Interviewer: A phenylalanine sits among charged side chains on one helix of our target, a thioesterase domain-containing protein from Euechinoidea.

The target sequence is: MSLNGSMKRAADVLKFCAKSKGFDNIFSSLKLVAATPNKVTAEYVVKIEHCNHFGTLHGGFTATAVDFMTSLALIVDEEDSRPGVSLNLSVNYMKALKVGDKVTLEGEVMRKGRSVAYTTARIFNEKGDLAAHGTHIKHLGHS

The starting minibinder is: GRSLAEQIAEFERRMRAAKRLYEVDPDEPASAEELEEIIEYVLLFFPRSARRKIRAYLRDNPEFRAYLARLR

Predicted starting complex, target first:
Amino acid sequence: MSLNGSMKRAADVLKFCAKSKGFDNIFSSLKLVAATPNKVTAEYVVKIEHCNHFGTLHGGFTATAVDFMTSLALIVDEEDSRPGVSLNLSVNYMKALKVGDKVTLEGEVMRKGRSVAYTTARIFNEKGDLAAHGTHIKHLGHS
Amino acid sequence: GRSLAEQIAEFERRMRAAKRLYEVDPDEPASAEELEEIIEYVLLFFPRSARRKIRAYLRDNPEFRAYLARLR
């Protein structure tokens, strides 16, 4: 089964994460749904090890997912892959997500200039409600 | 842009960092499959033309590829 270029790039990131000792290993269970340049969608079933003791998804995990999905959205652009470094990460929490919930993660580049990118991520519950929304401003460096 | 030598040096630096994160036996060289996965991940961070040149260099210089398998 062949993948388009953006899908392949996203898959390669997840393959590395699955075997990595690094922090992003927590995303090894993400299932890619779609990718085009500057936009990526994945699904994730809430795991108990990512939750607080009430069984709801930890707010820190959600913030890390925003960071990851927005960075992945920059990586999937085969023509201009510059994931950069964070300048600002902001997350608004709107609905709780519980162990076993199937969620949709969406990362998208809204604007990419010479040295700064403005990106967003959205996390939806299975009903399609917006459970969290984040923004991530990244410094891209010199090209 | 960067010269091929500069691109290979940057590629090596990134390979070292990525291998530190990759879950491999620290007492054994990376297998061919493991090394390919790491290489493909690292190449994501290079422009298309640089990726092409780096792949050619790896193909043409098997001793460098062997060195990367043992890189710590």

Designer: Every structure and binding effect here is inferred by computation, not observed.

Interviewer: Each variant edits the parent, the best binder so far. Would Glu40 to Asn tighten or loosen its grip?

Designer: Tighten it, the predictions say. This edit on helix 2 removes a negative charge beside target Asp12, probably easing repulsion, and binder Arg51 gains a salt bridge to target Glu78. Asn40 carries forward.

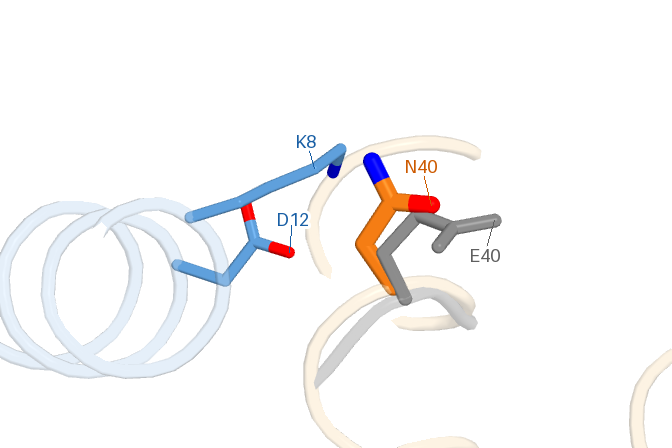
Glu40 to Asn near target Lys8 and Asp12, with the old side chain gray, the new orange and target residues blue. Only one of the repeated predictions is pictured each time, with dashes for its possible hydrogen bonds; some don't hold up in repeat predictions, and the text doesn't count them.

Interviewer: Would Arg20 to Tyr, Leu21 to Ser and Leu44 to Met help or hurt?

Designer: Hurt badly, as modelled. Tyr20 makes no lasting contact, Ser21 keeps the backbone bond to target Lys21, and Met44 trades target Ile75 for Asp12 and Val13. Binder Ala18 and Glu23 lose contacts with target Phe16 and Lys19, respectively, but no single edit can be blamed.

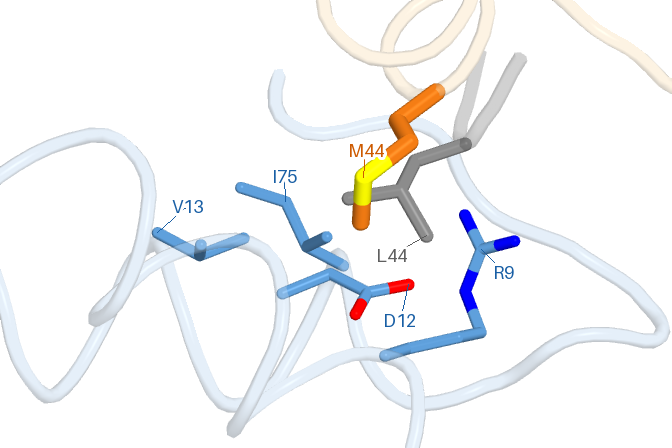
Leu44 to Met, with target Arg9, Asp12, Val13 and Ile75.

Interviewer: Gain, loss or no change from Arg20 to His and Tyr41 to Phe?

Designer: A predicted loss. His20 adds a backbone hydrogen bond to target Lys21, while Phe41 keeps target Phe16 but loses Val13. The reduced packing may be the cost.

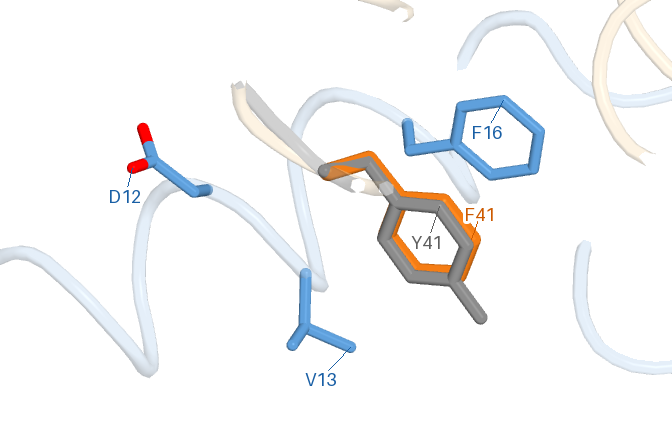
Tyr41 to Phe, with target Asp12, Val13 and Phe16.

Interviewer: How would Tyr22 to His and Leu44 to Phe change engagement?

Designer: They sharply weaken computed engagement. In the parent, Tyr22 lies against target Phe16 and Lys19, and Leu44 against target Arg9 and Ile75. The variant cannot be placed reliably, so its contacts are unknown.

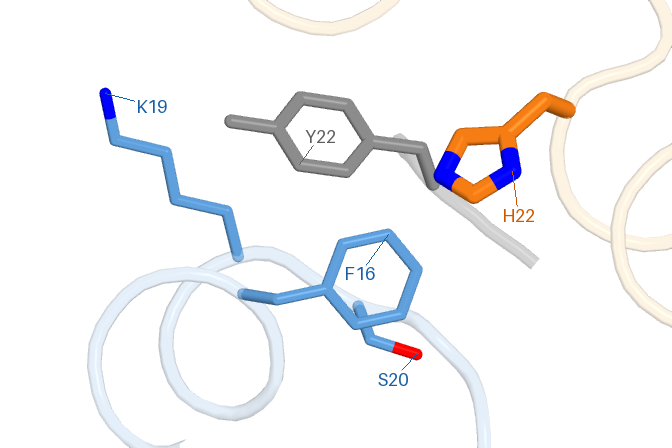
Tyr22 to His, overlaid on the parent's pose, with target Phe16, Lys19 and Ser20.

Interviewer: With Tyr22 to Phe and Glu37 to Asp, variant and parent bind about equally. True or false?

Designer: False; predicted binding is far worse. Phe22 keeps tyrosine's partners and adds target Ser20, while Asp37 still pairs with target Lys19 but leaves Lys15. Binder Ala18 and Glu23 again lose their original contacts, suggesting that helix 1 shifts.

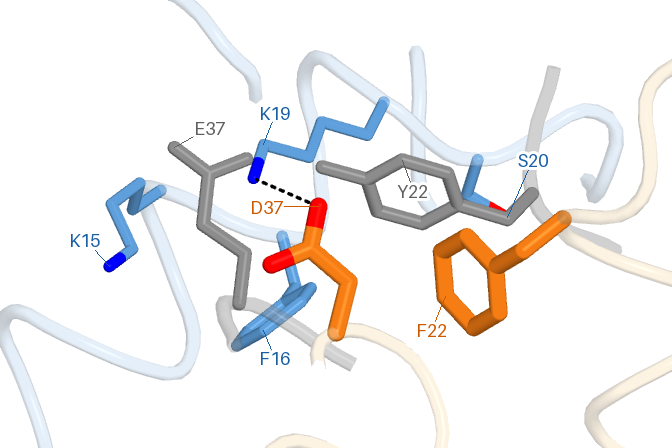
Tyr22 to Phe and Glu37 to Asp, with target Lys15, Phe16, Lys19 and Ser20.

Interviewer: So if I introduce Glu23 to Pro, Leu44 to Met and Pro47 to Ser, does binding go down?

Designer: Yes, it is expected to drop steeply. Pro23 loses the backbone bond to target Lys19, perhaps because proline restricts the chain and lacks an amide hydrogen. Met44 adds contact with target Asp12, Ser47 stays uninvolved, and binder Phe45 leaves target Ile75.

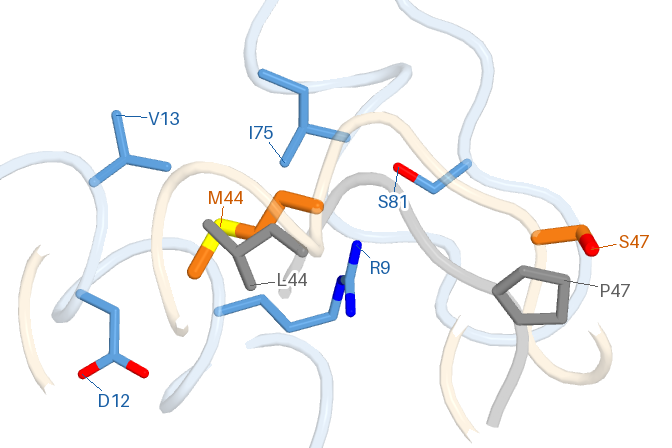
Leu44 to Met and Pro47 to Ser, with target Arg9, Asp12, Val13, Ile75 and Ser81.

Interviewer: Would Glu37 to Asp with Arg48 to Lys tighten or loosen the grip?

Designer: Tighten it, as modelled. Position 37 switches its salt bridge from target Lys19 to Lys15. Lys48, on helix 3, keeps the bridge to target Glu79 but drops Glu78. These contacts don't clearly explain the gain. Both edits join the parent.

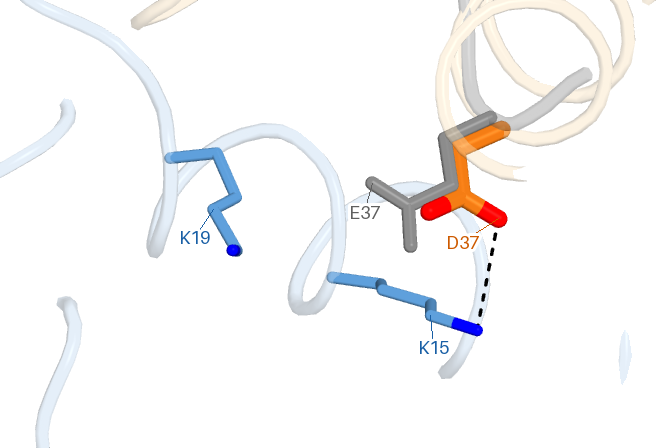
Glu37 to Asp, with target Lys15 and Lys19.

Interviewer: Would Tyr22 to Arg, Glu28 to Gly and Lys48 to Arg help or hurt?

Designer: Hurt greatly, by prediction, with no dependable pose. Glu28 is a loop residue without a steady partner, and earlier parents carry Arg48, so suspicion falls on losing Tyr22's ring against target Phe16.

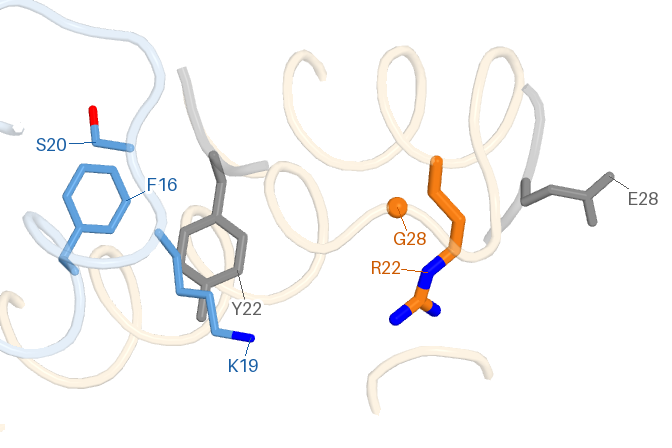
Tyr22 to Arg and Glu28 to Gly, overlaid on the parent's pose, with target Phe16, Lys19 and Ser20.

Interviewer: Gain, loss or no change from Arg20 to Met, Asp37 to His and Asn40 to Asp?

Designer: A large computed loss, and the placement is uncertain. Arg20 only grazes target Lys21. Likelier causes are removing the acid paired with target Lys15 and restoring one beside target Asp12.

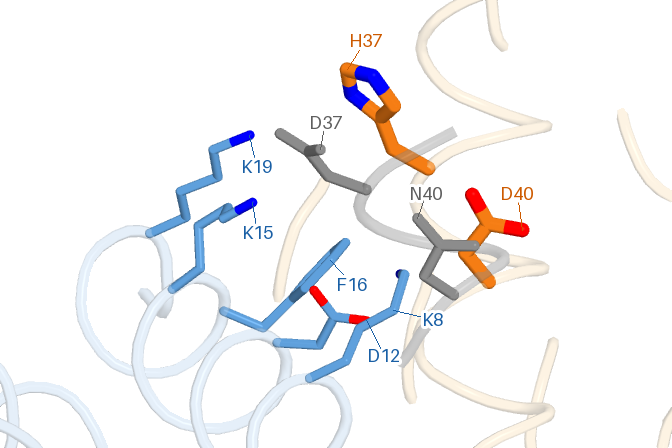
Asp37 to His and Asn40 to Asp, with target Lys8, Asp12, Lys15, Phe16 and Lys19.

Interviewer: How would Asp37 to Tyr and Phe45 to Trp change engagement?

Designer: They greatly weaken it in the model. Tyr37 rests on target Phe16 and Lys19 but forfeits the salt bridge. Trp45 keeps target Ile75 and Pro83. Binder Ala18 leaves target Phe16 and binder Tyr41 leaves target Val13, so added bulk may disturb the fit.

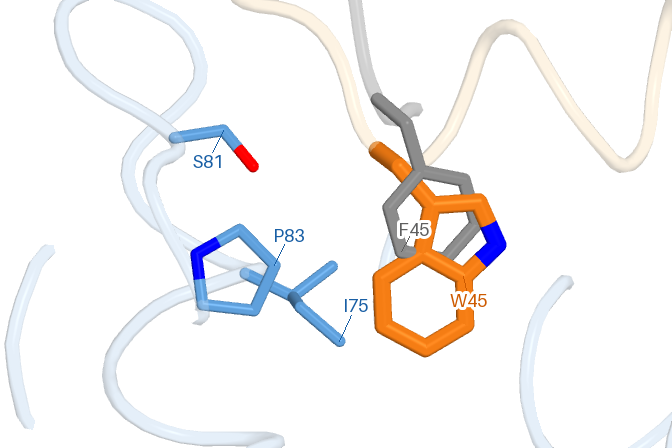
Phe45 to Trp, with target Ile75, Ser81 and Pro83.

Interviewer: The Tyr41 to Arg variant binds about as well as the parent. True or false?

Designer: False; it is predicted to bind far worse, with no reliable pose. This lone edit isolates Tyr41, whose ring covers target Val13 and Phe16. A flexible, charged side chain presumably suits that hydrophobic patch poorly.

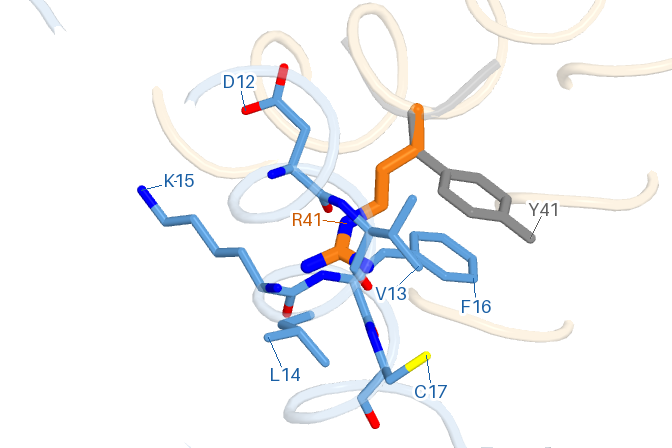
Tyr41 to Arg, overlaid on the parent's pose, with target Asp12 through Cys17.

Interviewer: If I introduce Leu21 to Gln and Leu44 to Ala, does binding go down?

Designer: No, predicted binding holds about steady. Gln21 keeps the backbone bond to target Lys21. Ala44 gives up leucine's packing but retains backbone bonds to target Arg9 and Ser81, and binder Phe46 adds one to Arg9, perhaps compensating. The parent stays.

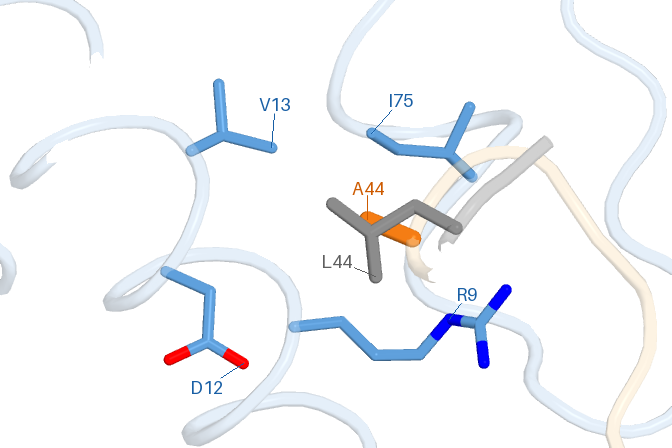
Leu44 to Ala, with target Arg9, Asp12, Val13 and Ile75.

Interviewer: Would Tyr22 to Glu and Asn40 to His tighten or loosen the grip?

Designer: Loosen it severely, as computed, leaving no trustworthy pose. Glutamate probably cannot replace a ring against target Phe16, though histidine near target Lys8 and Asp12 may contribute.

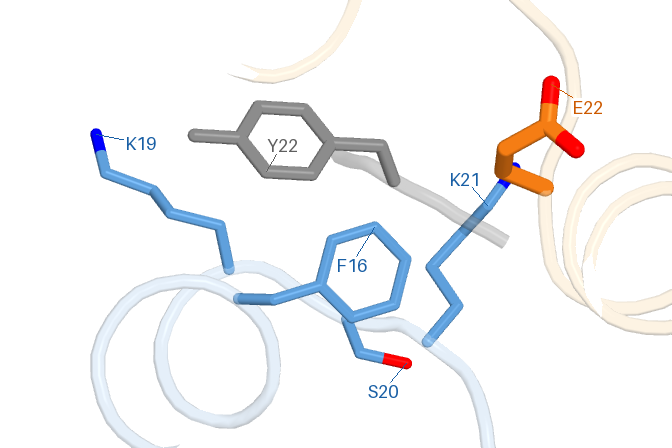
Tyr22 to Glu, overlaid on the parent's pose, with target Phe16, Lys19, Ser20 and Lys21.

Interviewer: Would Tyr41 to Ser and Leu44 to Asp help or hurt?

Designer: They are expected to hurt badly, and no clear placement emerges. Serine removes the ring covering target Val13 and Phe16, while aspartate puts charge where leucine meets target Ile75. Either could spoil hydrophobic packing.

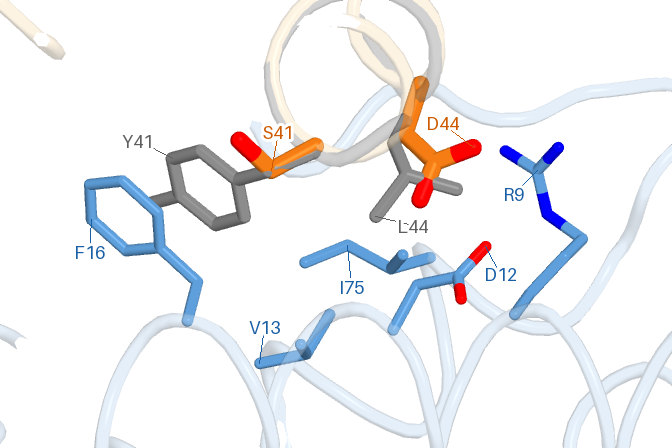
Tyr41 to Ser and Leu44 to Asp, overlaid on the parent's pose, with target Arg9, Asp12, Val13, Phe16 and Ile75.

Interviewer: Gain, loss or no change from Ala18 to Tyr and Tyr41 to Glu?

Designer: A heavy predicted loss, without a credible pose. Both original residues touch target Phe16. Tyr18 may crowd it, while Glu41 offers charge in place of a ring.

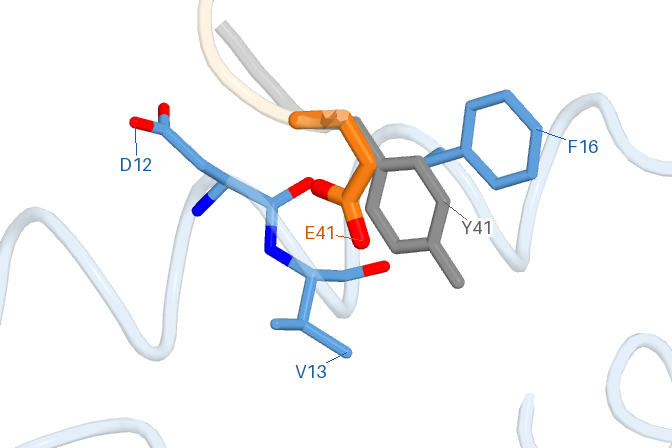
Tyr41 to Glu, overlaid on the parent's pose, with target Asp12, Val13 and Phe16.

Interviewer: How would Glu23 to Phe, Val24 to Gly and Leu44 to Ala change engagement?

Designer: They strengthen modelled engagement. Phe23 loses the backbone bond to target Lys19 and, like Gly24, only brushes target Lys21. However, binder Leu21 gains backbone bonds to target Ser20 and Gly22, and binder Tyr22 to target Lys21. Glycine's flexibility may let the end of helix 1 settle there, though no edit is isolated. Ala44 keeps only its backbone bonds, and binder Lys48 releases target Glu79. All three edits carry forward.

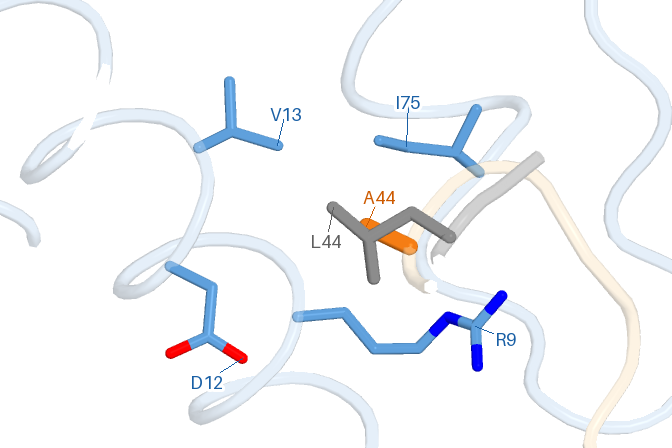
Leu44 to Ala, with target Arg9, Asp12, Val13 and Ile75.

Interviewer: Which design is best overall?

Designer: That one, with Phe23, Gly24, Asp37, Asn40, Ala44 and Lys48. It is predicted to bind far better than the start, with a confidently modelled interface.

Its sequence is: GRSLAEQIAEFERRMRAAKRLYFGDPDEPASAEELEDIINYVLAFFPKSARRKIRAYLRDNPEFRAYLARLR

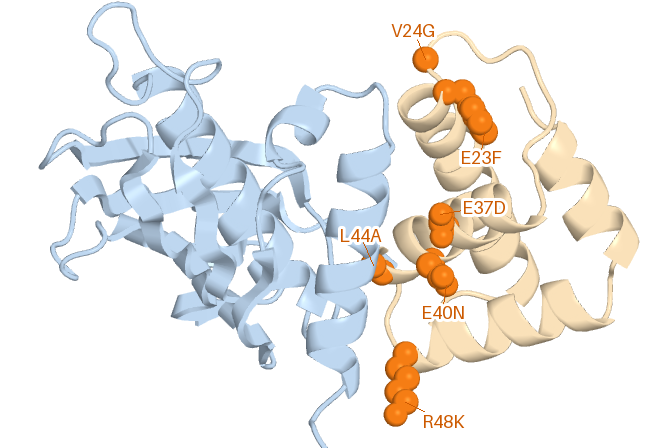
The final complex, target pale blue and binder pale orange, with side chains that differ from the start as orange spheres.

Interviewer: What does this target want from a binder?

Designer: The predictions favor surrounding target Phe16 with the binder's Tyr22 and Tyr41, supported by small Ala18 and nonpolar Leu21 and Ile38, while binder Phe45 covers target Ile75 and Pro83. They favor backbone bonds from positions 21 and 22 to the target's Ser20 to Gly22 loop, and from 44, where alanine suffices, to target Arg9 and Ser81.

Around that core, they favor an acid at 37 facing target Lys15 and Lys19, neutral asparagine at 40 beside target Asp12, and a positive charge at 48 near target Glu78. They argue against an acid at 40 and, above all, against replacing either tyrosine: every variant that does so is predicted to bind worse, although only Tyr41 is changed alone.